User: What is the target, and where does the binder sit on it?

Expert: The target is the tr-type G domain of probable translation initiation factor IF-2 from Pyrobaculum calidifontis. The site spans helices and loops, with a hydrophobic patch bordered by charged side chains, many of them arginines.

User: The target sequence is: IRSPFVVVMGHVDVGKTLLLDKIRGTSVAYREPGMITQHIGMSLVPWPAVEKFAGPLVDRLKLRGRIWIPGFLFIDTPGHAAFSNLRKRGGSVADLAILVVDITSGLEDQGVESLKLIQSRGVPFVIAANKLDRIYGWKSVENRPFLFAVEEQEWHAVATLEEQIGKLITQLANLGIDADRYDRVRDFSKQVPIVPTSAVTGEGVADLLLVLAGVSQRFIPR

The starting design, a 64-residue minibinder, is: RKELDWDAFYRNLQRLKRRYKRRFGSTDSPEANFIFSILSLQYLFDEDGDFDQEKEFEELLKEL

How do they meet?

Expert: The structures and the changes in binding are all predicted, not measured. The binder's second helix lies across target L61, L63, F188 and G214. Its first helix meets the target loop from R186 to S189, and its N-terminus lies near target R218.

User: Take L41I/L44F, in the second helix. Binder L41 rests on target L61, Y182 and F188, and binder L44 on target F188, G214 and R218. Does this design represent an improvement in binding?

Expert: No, it is a predicted regression, so the starting design remains the running best. The variant cannot be placed reliably on the target. A beta-branched side chain or a bulky ring may fit poorly where leucine sits, but neither change is isolated.

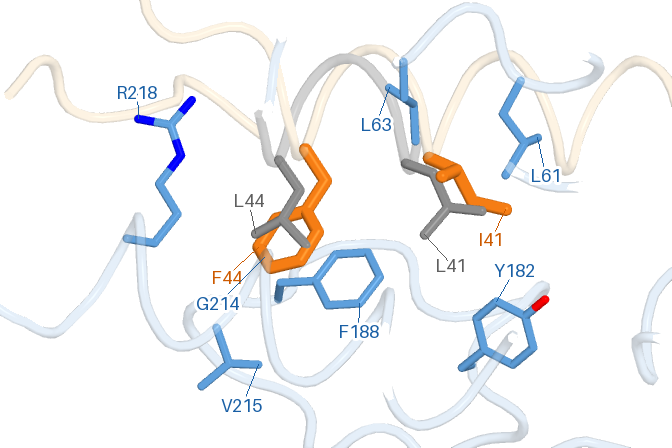
L41I/L44F near target L61, Y182, F188 and R218, with old side chains gray, new ones orange and target residues blue. Only one of the repeated predictions is pictured each time, with dashes for its possible hydrogen bonds; the description keeps to bonds found in a majority of the models.

User: In L44R/E47G, binder L44 changes along with binder E47, a loop residue that lies against target W68, hydrogen-bonds to it and forms a salt bridge with target R222. Would this design outcompete the running best?

Expert: No, it is predicted to lose by a wide margin, and no dependable binding arrangement emerges. Arginine probably brings charge into a hydrophobic spot beside target R218, while glycine gives up the glutamate's interactions. Either could be responsible.

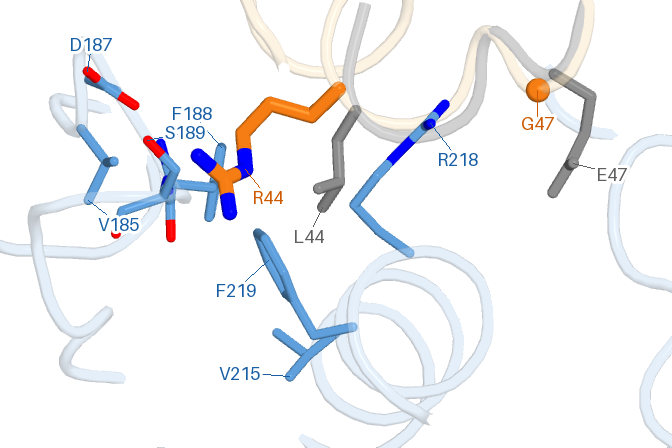
L44R/E47G laid onto the earlier design's pose, with target F188, V215, R218 and F219.

User: Binder I38, in the second helix, contacts target L61, and binder E56, in the third, grazes target K62. With I38V/E56D, would you call the result a stronger or weaker binder?

Expert: Much weaker, by prediction, with its position on the target uncertain. Each side chain loses just one carbon, and the old contacts do not explain so large a drop.

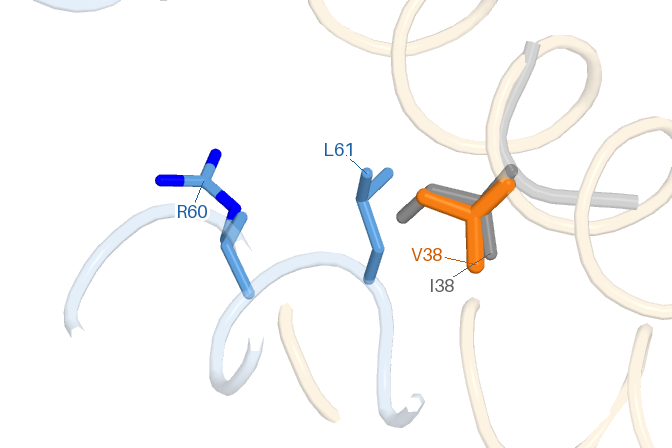
I38V laid onto the earlier design's pose, with target R60 and L61.

User: Binder S37 sits against target D183 and hydrogen-bonds to its backbone, while its neighbor I38 meets target L61. Say whether S37A/I38A raises binding.

Expert: It does, greatly, in the prediction, and this design becomes the running best. Binder A37 still rests on target D183 without the hydrogen bond, and binder A38 only brushes target L61. Elsewhere, binder R1 gains a hydrogen bond to the backbone of target I220, and binder P30 and F45 pick up target E151 and Q217, respectively. Alanines may stabilize the helix and let it settle better. Neither earns separate credit, and the earlier valine design cautions against assuming that smaller is simply better at 38.

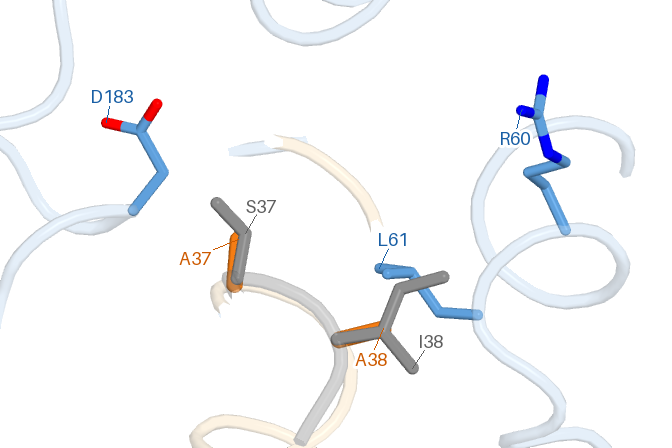
S37A/I38A with target R60, L61 and D183.

User: Binder L60, in the third helix, leans on target K62. Briefly, what is the expected effect of L60F?

Expert: Essentially none is expected, so it is not kept. The ring also leans on target K62, and binder L44 gains contact with target F219. Either hydrophobic side chain seems able to cover the lysine's carbon chain.

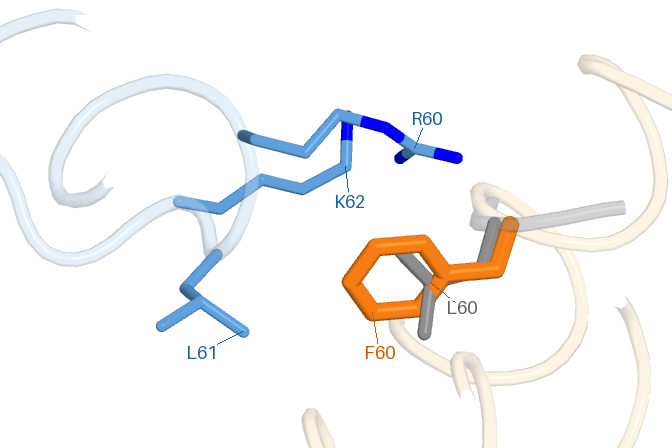
L60F with target R60, L61 and K62.

User: Binder Y43, in the second helix, makes only glancing contact with target R218. Is Y43F an improvement?

Expert: No, predicted binding is neither better nor worse, and the running best stands. The glancing contact persists, binder N33 gains a hydrogen bond to target D183, and binder L60 leaves target K62. The tyrosine hydroxyl appears dispensable.

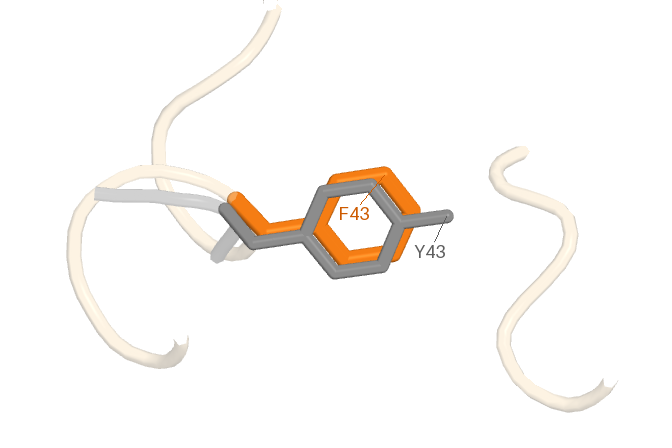
Y43F, with no target residue close enough to be drawn.

User: Binder Q42, on the same helix, hydrogen-bonds to the backbone of target L61. Would Q42V outcompete the running best?

Expert: No, the prediction is that it would lose. Valine contacts target L63, while binder N33 and S40 gain hydrogen bonds to target D183 and the target V185 backbone, respectively. These apparently do not make up for the glutamine's bond, which a valine side chain cannot form.

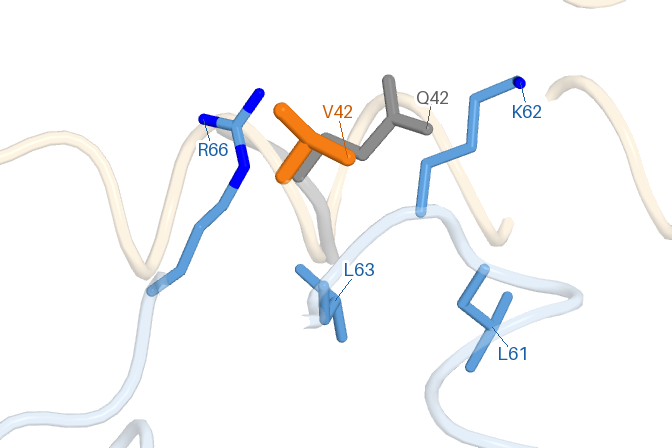
Q42V with target L61, K62, L63 and R66.

User: Binder L4, in the N-terminal loop, lies against target R218. Would L4R make a stronger or weaker binder?

Expert: Neither; modelled binding is comparable, so leucine stays. The arginine still contacts target R218, despite their like charges. Binder W6 and Y43 gain interactions with that residue, while binder R1 loses its hold on target Q217 and R218. The gains and losses may cancel.

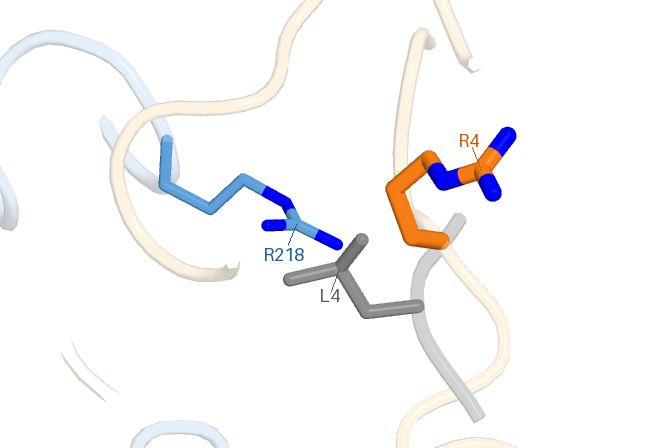
L4R with target R218.

User: Binder L13, in the first helix, grazes target R186. Binder F45, ending the second, nestles among target L63, R66, I67, L210, A213, G214 and Q217. Say whether L13I/F45I raises binding.

Expert: It doesn't; it sharply lowers predicted binding. Binder I45 no longer reaches target L210, A213 or Q217, binder I13 has no consistent contact, and binder R1 loses target R218 and I220. An underfilled pocket at 45 is the likeliest cause, though L13I may contribute.

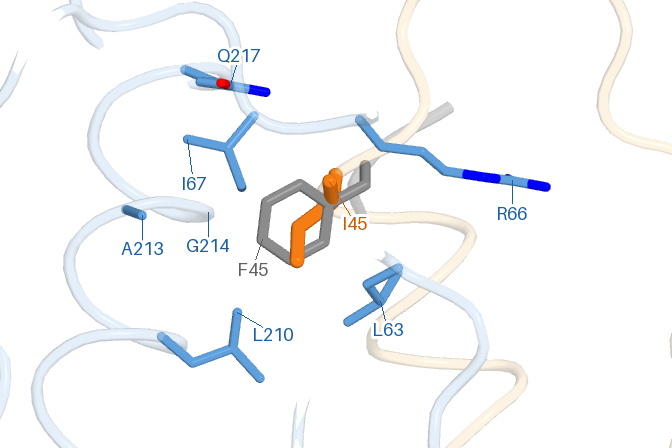
F45I with target L63, R66, I67, L210 and A213.

User: Binder L44 touches target F188, G214 and R218, and its backbone hydrogen-bonds to that arginine. What is the expected effect of L44K alone?

Expert: It is expected to diminish binding severely, and no reliable bound structure results. Burying a positive charge beside target R218 is probably costly. All the replacements tried here are consistent with a need for leucine's shape and nonpolar character.

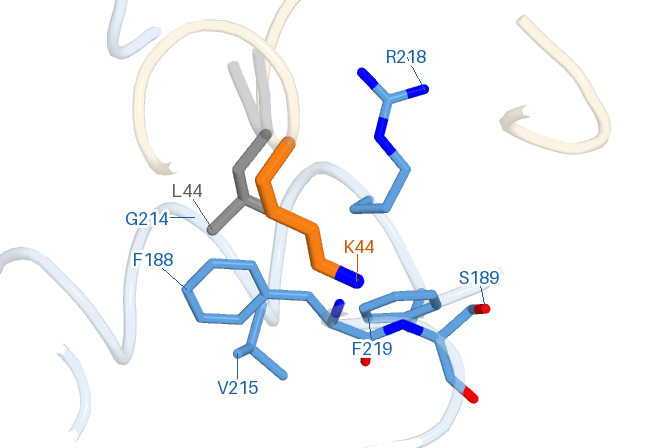
L44K laid onto the earlier design's pose, with target F188, G214, V215 and R218.

User: Binder F34, in the second helix, covers target R60, L61 and L147. Does F34E represent an improvement?

Expert: No, computed binding is about level, and the change is set aside. Glutamate forms a salt bridge with target R60 but sits near the like charge of target E151. Binder N33 and F36 gain contacts in the target's D183 to R186 stretch, while binder L41 loses target L61. The new interactions plausibly offset the lost hydrophobic contact.

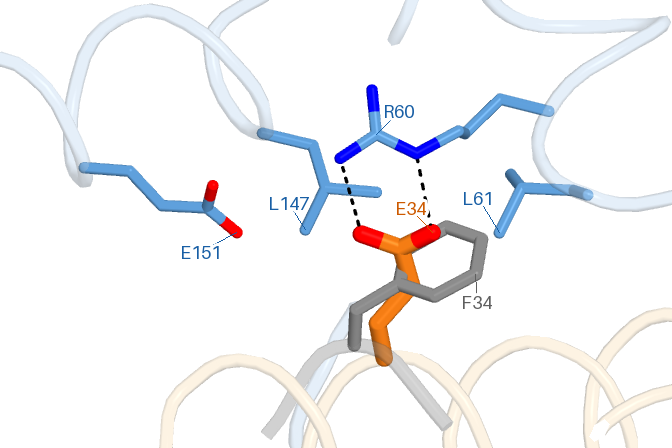
F34E with target R60, L61, L147 and E151.

User: Binder W6, in the first helix, lies along target R186, D187 and F188. Would W6I outcompete the running best?

Expert: No, it is expected to lose heavily. Isoleucine only skims target D187 and S189, and binder R1 loses target Q217 and R218, although binder S40 and Y43 gain contacts with the target loop. Tryptophan's broad ring probably covers this loop in a way isoleucine cannot.

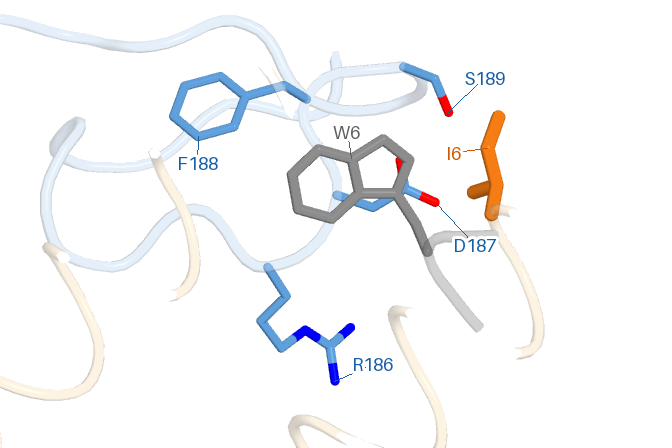
W6I with target R186, D187, F188 and S189.

User: Binder P30, early in the second helix, touches target E151. Would you call P30K stronger or weaker?

Expert: Neither; predicted binding is much as before, so proline stays. Lysine touches target E151 without forming a salt bridge, which may be why the opposite charge brings no benefit.

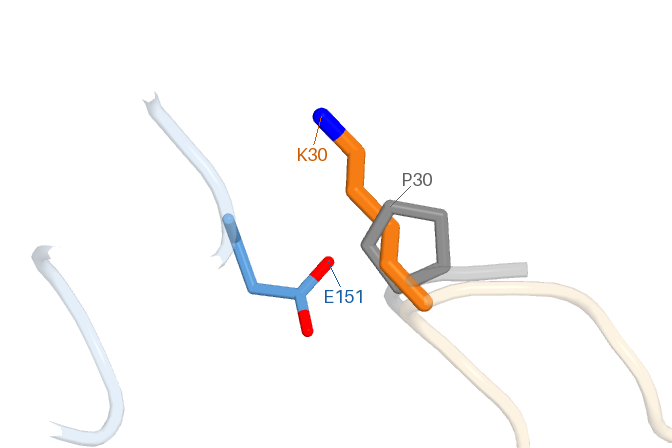
P30K with target E151.

User: Binder S40, in the second helix, is in faint contact with target V185 and F188. Say whether S40R raises binding.

Expert: It does, according to the prediction, and S40R joins the running best. Arginine lies against target R184 and hydrogen-bonds to the backbone of target V185. Binder N33 also gains a hydrogen bond to target E151, and binder A37 meets target L147. The longer side chain seems to engage a loop that serine scarcely reaches in the preceding best design.

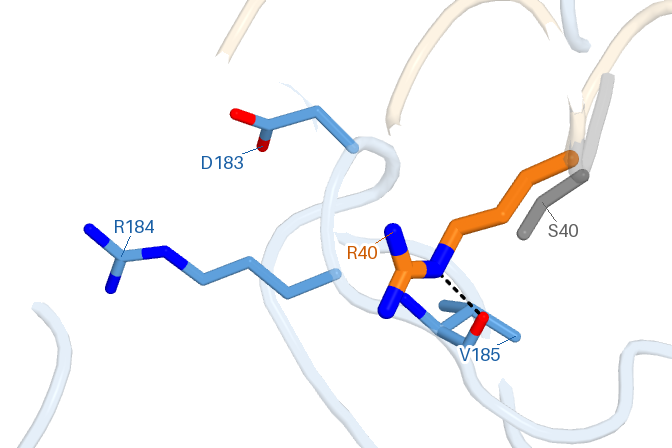
S40R with target D183, R184 and V185.

User: Binder L4 rests on target R218, and binder F45 sits among target L63, R66, I67, L210, A213 and G214. In short, what is the expected effect of L4I/F45W?

Expert: It is expected to diminish binding greatly. Binder I4 still meets target R218. Binder W45 retains the pocket contacts, reaches target W47 and adds hydrogen bonds with target L210 and Q217, while binder R1 and K2 lose interactions with target R218. The contacts do not readily explain so large a loss. Tryptophan may crowd the pocket, but L4I cannot be excluded.

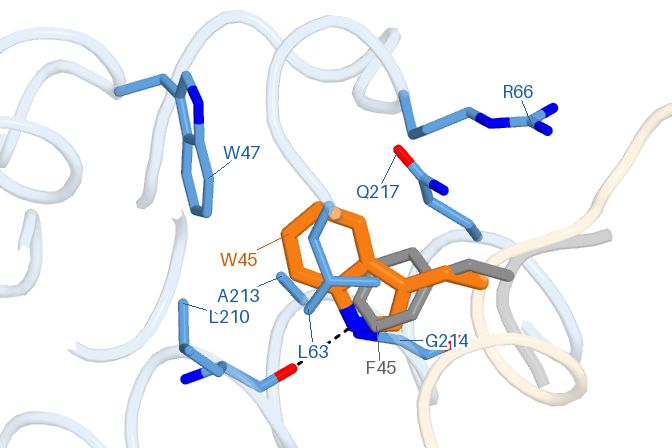
F45W with target W47, L63, R66, L210 and Q217.

User: Which design is best overall?

Expert: The one carrying S37A/I38A/S40R, which has a confidently modelled interface and is predicted to bind far better than the start. Its sequence is: RKELDWDAFYRNLQRLKRRYKRRFGSTDSPEANFIFAALRLQYLFDEDGDFDQEKEFEELLKEL

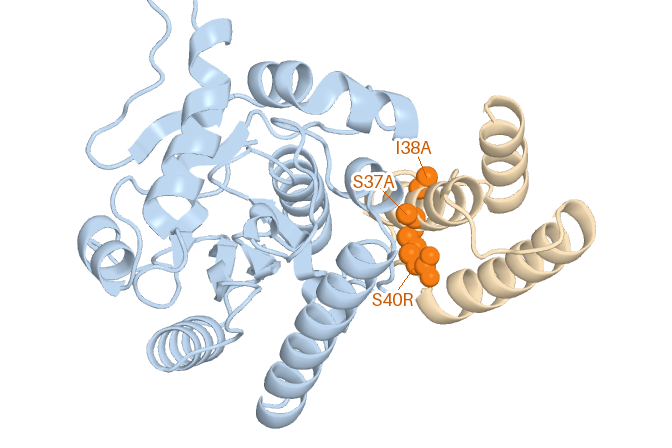
The whole final complex, with the target pale blue, the binder pale orange and the S37A/I38A/S40R side chains as orange spheres.

User: What does this target want from a binder?

Expert: The predictions favor a hydrophobic face on the binder's second helix: leucine at 41 against target L61 and Y182, leucine at 44 against target F188 and G214, and phenylalanine at 45 in the pocket by target L63 and L210. The evidence at 41 and 45 comes only from paired changes. They also favor tryptophan at binder position 6, alanines together at 37 and 38, and long polar side chains that reach the target's backbone, namely arginine at 40 and glutamine at 42.

Binder positions 4, 30, 34, 43 and 60 each tolerate the single change tried, with no predicted gain. The predictions argue against positive charge at 44, trading the ring at 6 or the amide at 42 for a smaller branched side chain, and probably resizing the ring at 45, even when that adds contacts.